Minibinder mutations against RNA polymerase sigma70

The target is RNA polymerase sigma70 from Actinomycetes.

Target sequence: MRSADEVLTAARLGDEDAFRTLYRDVQPKLLRYLQVLVGADAEDVASDAWLQIARDLSSFRGDLDGFRGWTTTIARNRAMDHLRRQQRRPLVPVEDVAERASLDDTAQAALDSVSTGDALALIAGLPPDQAEAVLLRVVVGLDAKSAAKVLGKRPGAVRTAAHRGLRTLSAQLDAAPLPVRTPSE

Starting binder: EEEEEEEEEELEERRRQLQIELGELLRAVANPGSGESPEEIKERFRRAADELEELDELEERLQ

Modelled complex:
């Protein structure tokens, strides 16, 4: 079993199996993050990001956490560009009401279960700074330093936003976020 | 110094475990009736979130 450092080094030198290993580790988390940012266009944005990641990988320096942050920064930049283009051009309407369920019939179904989509919706309901911090810290799995680089913020600001976001989610759960069935007394 | 390096590695590993656990608990919370007690899931989520905050503070001090 190769260490993370060995896999990164090999991938930087063009080893396709090493690159595939990094892709398998990172892509599902990036896709979940992008689904919150750009919805149904997440796979297209991820593909654009991975083309750039593959081109620039030989120049990347750092450990695995740094790689996860770097790839997430690229993905976020592609998402922001995509959103900007959407705002400037008419978009094809998407059947929003049933869209999530009907679009998940691909090979991604095992990775993007219905429960994953519902969890992402809870996070997306947070204030924007808290939502993105929680996505980066919990869904992507970045440390505070790496998440801060993605967002262009200080690590303390990211820690605070993530902790507030998690507390907000916890409070929402305590306030009866689940139906409490009371059988007949 | 030897203990400091082991402590940093243990904290980093625990942080990763908490991040994974929080993700799993969010999925379980989002879909009630997953088989686990809703109250247990909420309590584990709260505890994991609090512990992550504590670990972040410890990691900041070790820098």
């Amino acid at each position: 079993m190769r260490s993370a450092d060995e896999v990164l080094t090999a991938a930087r030198l063009g080893d396709e199996d090493a690159f595939r290993t990094l892709y398998r580790d990172v892509q599902p988390k990036l896709l979940r993050y992008l689904q919150v940012l750009v919805g149904a266009d997440a796979e297209d944005v991820a593909s654009d990001a991975w083309l750039q990641i593959a081109r620039d990988l030989s120049s990347f320096r750092g450990d695995l956490d740094g790689f996860r942050g770097w790839t997430t920064t690229i993905a976020r930049n592609r998402a922001m560009d995509h959103l900007r283009r959407q705002q400037r051009r008419p978009l094809v309407p998407v059947e929003d009401v049933a869209e999530r369920a009907s679009l998940d019939d691909t090979a991604q179904a095992a990775l993007d279960s219905v429960s994953t989509g519902d969890a992402l919706a809870l996070i997306a309901g947070l204030p924007p700074d808290q939502a993105e911090a929680v996505l980066l810290r919990v869904v992507v799995g970045l440390d505070a330093k790496s998440a801060a680089k993605v967002l262009g913020k200080r690590p303390g600001a990211v820690r605070t936003a993530a902790h507030r976001g998690l507390r907000t989610l916890s409070a929402q759960l305590d306030a009866a976020p689940l139906p409490v069935r009371t059988p007949s007394e | 110094e030897e203990e400091e390096e082991e402590e940093e590695e243990e904290l980093e590993e625990r942080r990763r475990q908490l991040q994974i656990e929080l993700g799993e608990l969010l999925r379980a919370v989002a879909n009630p009736g997953s088989g686990e007690s809703p109250e247990e899931i909420k309590e584990r989520f709260r505890r994991a979130a609090d512990e992550l905050e504590e670990l972040d503070e410890l990691e900041e001090r070790l820098q």

Every structure and binding outcome here comes from computation rather than measurement.

1. N31L+D56L modifies the starting binder, and its predicted affinity falls sharply. Loop residue N31 rests against target S115, while D56 in helix 2 salt-bridges target R137 and hydrogen-bonds target H163. Leucine can make neither polar bond, a plausible cost, but the variant cannot be placed reliably. The start remains the parent.

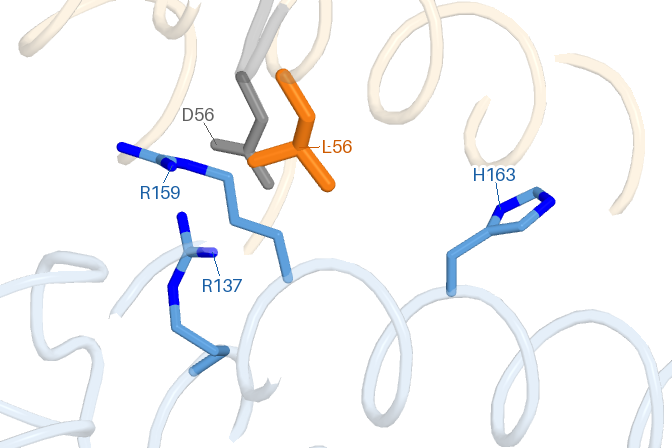
D56L beside target R137, R159 and H163, with the old side chain gray, the new one orange and target residues blue. In every panel, a dashed line is a polar contact in that particular model; some don't hold up in repeat predictions, and the text doesn't count them.

2. After K42A+E60Q, the binder likely binds far more loosely. In helix 2, K42 hydrogen-bonds the backbone of target L173 and E60 pairs with target R159. Alanine lacks the reach and glutamine the charge, so either could matter. No dependable complex emerges, and the parent stays.

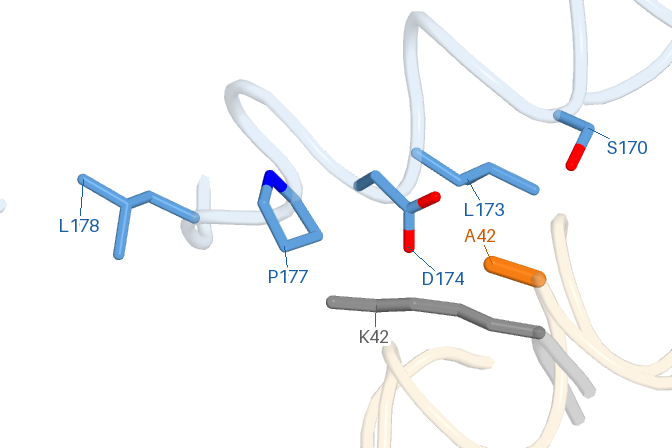
K42A near target S170, L173 and D174.

3. With I41V+R46E, the modelled complex strengthens. In helix 2, V41 meets target L173, where isoleucine has no steady contact. Reversing the charge at 46 trades a salt bridge with target D174 for one with target R167, plus a hydrogen bond to target S170. Binder K42 picks up D174, so both target charges now have partners. That may explain the gain, though neither mutation is tested alone. This is the new parent.

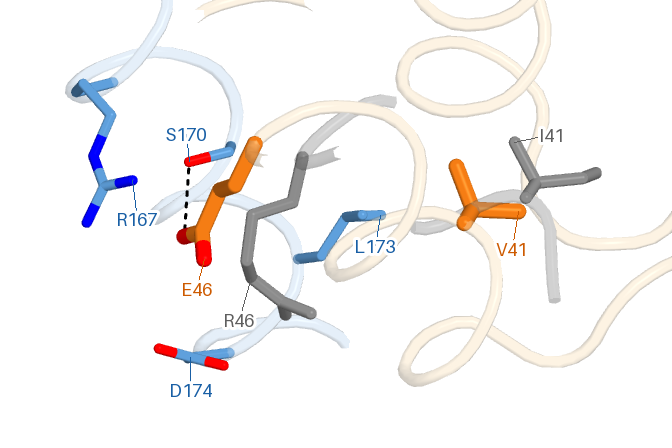
R46E and I41V with target R167, S170, L173 and D174.

4. Against the parent, R15Y+L22F+P38R+A49L wins on predicted affinity. In helix 1, Y15 gives up arginine's contact with target D143, and F22 keeps leucine's partners, target V138 and L166, with a larger side chain. In helix 2, R38 lies against target L173 and hydrogen-bonds its backbone, whereas proline only grazes that residue. L49 extends alanine's contact with target L166 to R167. Fuller coverage of greasy surface may be the shared benefit, and all four mutations carry forward into the new parent.

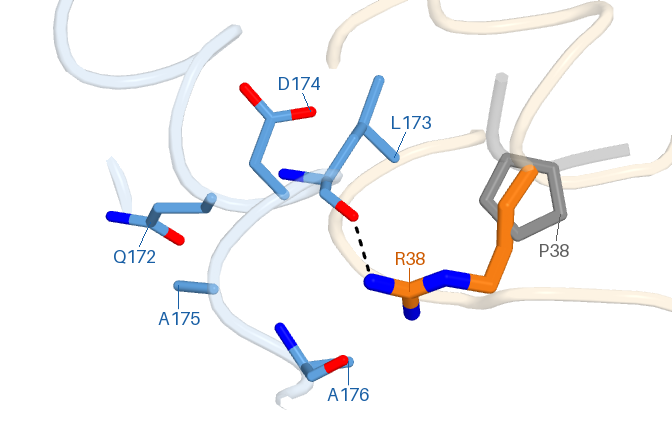
P38R beside target Q172, L173 and D174.

5. Q19V+R27I+V29I+F45H is predicted to make the binder bind much worse. In helix 1, V19 loses glutamine's hydrogen bond to the target V138 backbone, position 27 moves from target T116 to S115, and I29 keeps target L122 and L173. In helix 2, H45 hydrogen-bonds the target L166 backbone but loses phenylalanine's packing against L166 and L169. A polar ring on this hydrophobic patch is a reasonable suspect. The parent stays.

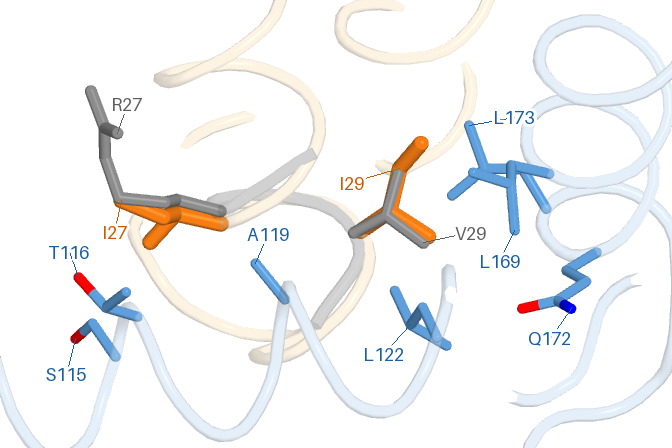
V29I and R27I near target S115, T116, L122 and L173.

6. Y15H+A30G changes helix 1, and computed affinity drops steeply. Position 15 hardly engages the target with either ring. A30, however, nestles against target D118, A119 and L122, while glycine only brushes D118. Losing that methyl group probably loosens the fit, and glycine also tends to destabilize helices. Binder Q19 and L26 lose contacts too, and the variant is dropped.

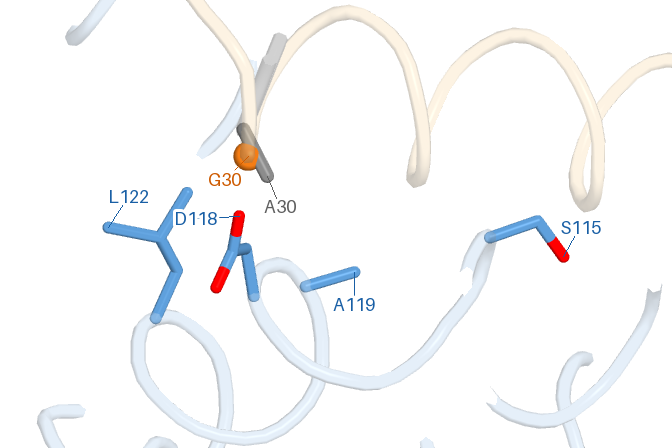
A30G facing target D118, A119 and L122.

7. After Q19N+E59D, the binder likely binds about as before. Both mutations shorten a side chain while keeping its chemistry. N19 hydrogen-bonds the backbone of target R137 instead of V138. D59 keeps the salt bridge to target R159 and no longer sits close to the like-charged target D143. These substitutes seem adequate, but the parent is kept.

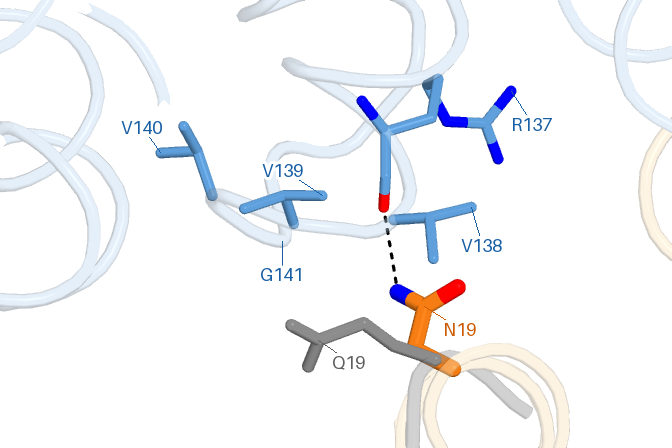
Q19N alongside target R137, V138 and G141.

8. Owing to L49E+D56E, the predicted complex weakens greatly. L49 covers target L166 and R167, and D56 now bridges target R137 and R159. Glutamate brings charge to a hydrophobic contact at 49 and extra length at 56. Either might disrupt the fit, but the model gives no trustworthy arrangement to inspect. The parent stays.

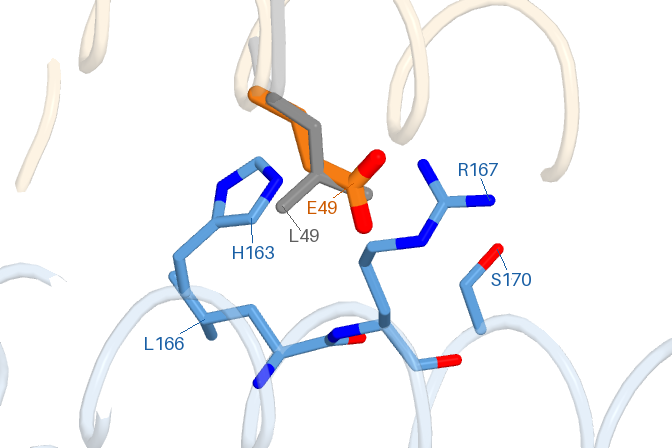
L49E near target H163, L166 and R167.

9. Against the parent, F45L+E46F+L49A+L52V loses heavily on predicted affinity. Binder positions 45, 49 and 52, which line the target helix from H163 to S170, all shrink. F46 cannot reproduce glutamate's bonds to target R167 and S170. Helix 2 presumably loses both packing and polar support, though the variant's placement is too uncertain to confirm it. Nothing carries forward.

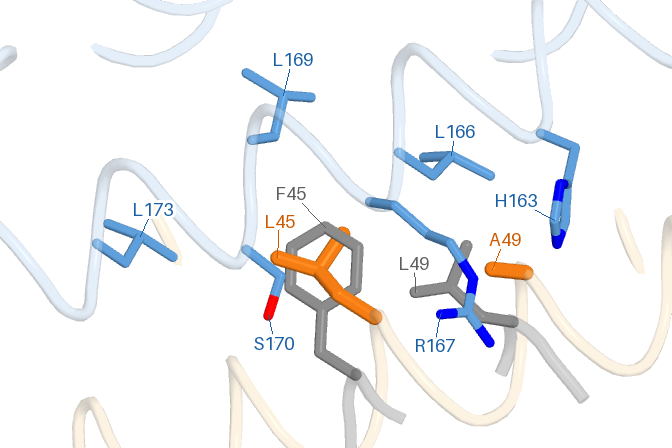
F45L and L49A along target L166, R167, L169 and S170.

10. R38G+L49E is expected to leave the binder binding far worse. G38 loses the hydrogen bond to the target L173 backbone and most of the contact there. E49 still lies against target L166 and even adds a salt bridge to R167. That bridge evidently cannot offset the loss at 38, the cost of charge beside a leucine, or both. The parent stands.

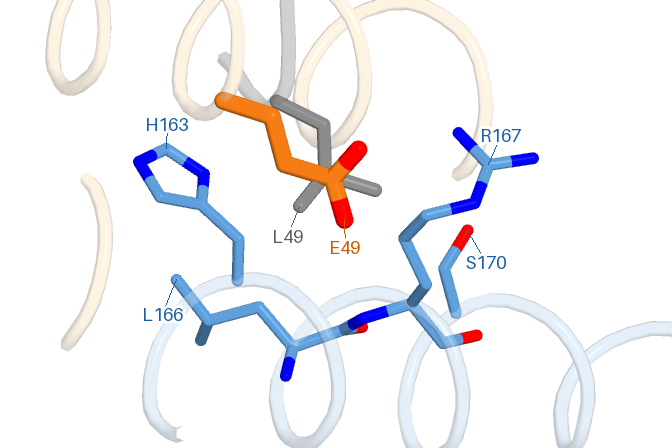
L49E with target L166, R167 and S170.

11. R38M+E53N alters helix 2, and modelled affinity falls a long way. M38 still touches target L173 but cannot donate a hydrogen bond to its backbone. N53 replaces glutamate's packing against target H163 with a hydrogen bond, and removes a negative charge near target arginines. Contact alone may be insufficient at 38, but the mutations are not separated. The parent stays.

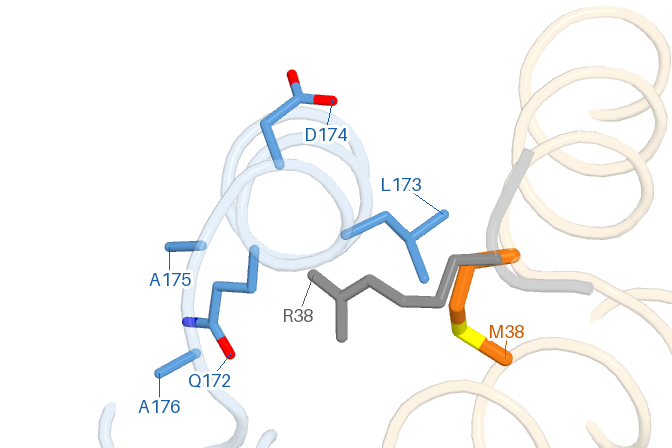
R38M next to target L173, D174 and A175.

12. After Q19D+R27L+E46K+E59R, the binder likely binds far more weakly, with no reliable position on the target. D19 lacks the amide that bonds the target V138 backbone, and L27 replaces the arginine lying against target T116. K46 and R59 put positive charges where the parent pairs with target R167 and R159, so repulsion is plausible. The variant is discarded.

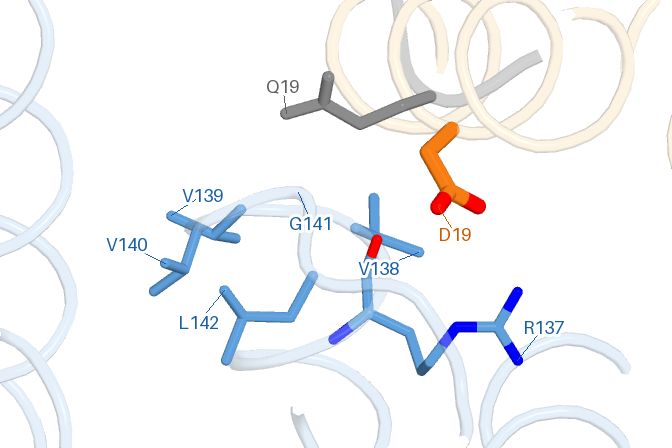
Q19D near target R137, V138 and G141.

13. With K42D+E46N, the computed complex becomes much weaker. D42 keeps contact with target L173, but loses lysine's hydrogen bonds to target S170 and faces target D174 with a like charge instead of a salt bridge. N46 only skims target R167 and S170. This suggests that the matched charges at 42 and 46 matter, at least together. The parent is unchanged.

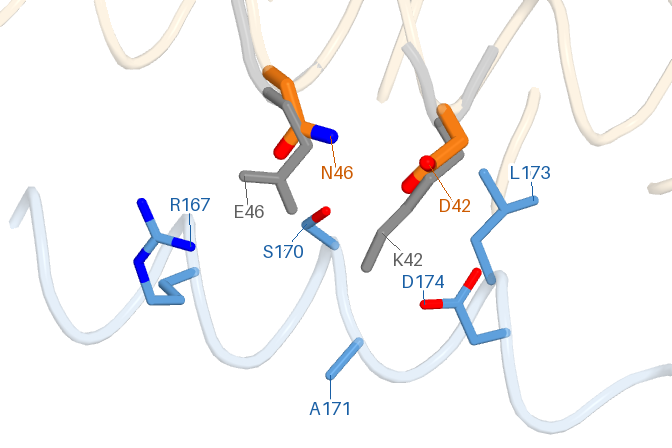
K42D and E46N facing target R167, S170 and D174.

14. Against the parent, L26W+N31E+F45Y+E60W loses by a wide predicted margin. Positions 31 and 60 go from marginal contact to nothing steady. W26 adds target A119 to leucine's I123 and L169. Y45 hydrogen-bonds the target L166 backbone and trades target L169 for L173. Meanwhile binder V29 and A30 lose target L122, so the bulkier rings may be wedging the surfaces apart. The parent stays.

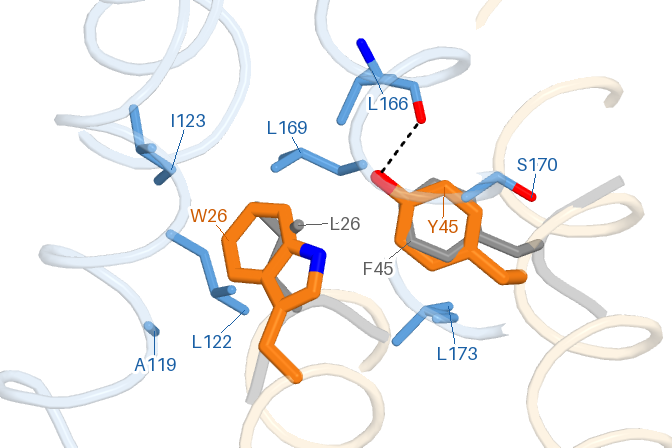
L26W and F45Y among target A119, I123, L166, L169 and L173.

15. Y15R+Q19V makes little difference to predicted binding. The restored R15 salt-bridges target D65 and touches target D143, while V19 keeps contact with target V138 without the hydrogen bond. Gains and losses may cancel, or both positions may be forgiving. Either way, Q19V alone looks unlikely to explain variant 5. The parent is retained.

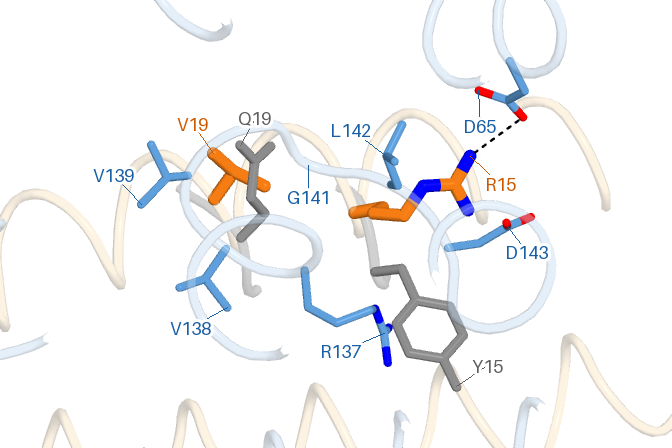
Q19V and Y15R with target D65, V138 and D143.

16. Q19M+R27A+R38P+L49A modifies both helices, and predicted affinity falls. M19 keeps target G141 but loses V138, A27 and P38 make no steady contact, and A49 retains only target L166. The binder shifts, with L26 leaving target L169 and V29 leaving target L122. This fits a useful role for R38 and L49 without isolating either. The parent stays.

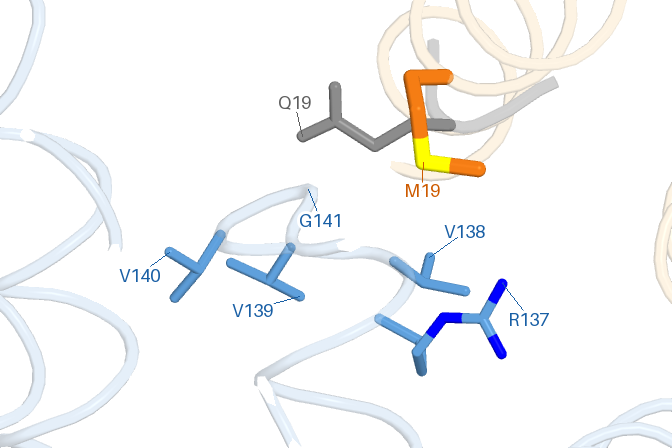
Q19M near target V138 and G141.

The best design overall is variant 4, which carries R15Y+L22F+P38R+I41V+R46E+A49L and is predicted to bind better than the start, with a confidently modelled interface.

Final binder: EEEEEEEEEELEERYRQLQIEFGELLRAVANPGSGESREEVKERFERALDELEELDELEERLQ

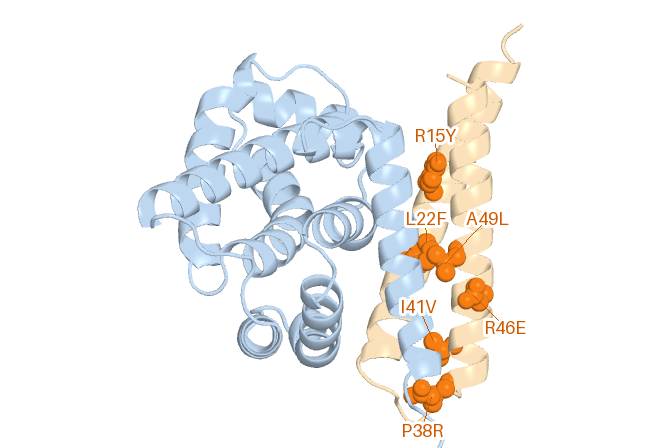
The final complex, with the target pale blue, the binder pale orange and side chains that differ from the start as orange spheres.

The predictions favor a close-fitting hydrophobic core, with binder F22, L26, V29, A30, V41, F45 and L49 covering target L122, I123, V138, L166, L169 and L173. Around it they favor matched polar groups: a long hydrogen-bond donor at 38 for the target L173 backbone, lysine at 42 for target D174, glutamate at 46 for target R167, and acids at 56 and 59 for target R159, with 56 also reaching R137. Binder positions 15 and 19 tolerate some variety.

Since mutations always come in groups, the cautions are inferences. The predictions argue against glycine at 30 or 38, charge at 49, a polar or smaller side chain at 45, a bulky ring at 26, and removing or reversing the charges at 42, 46 and 56. A new hydrogen bond or salt bridge is no guarantee of a predicted gain when packing is lost along with it.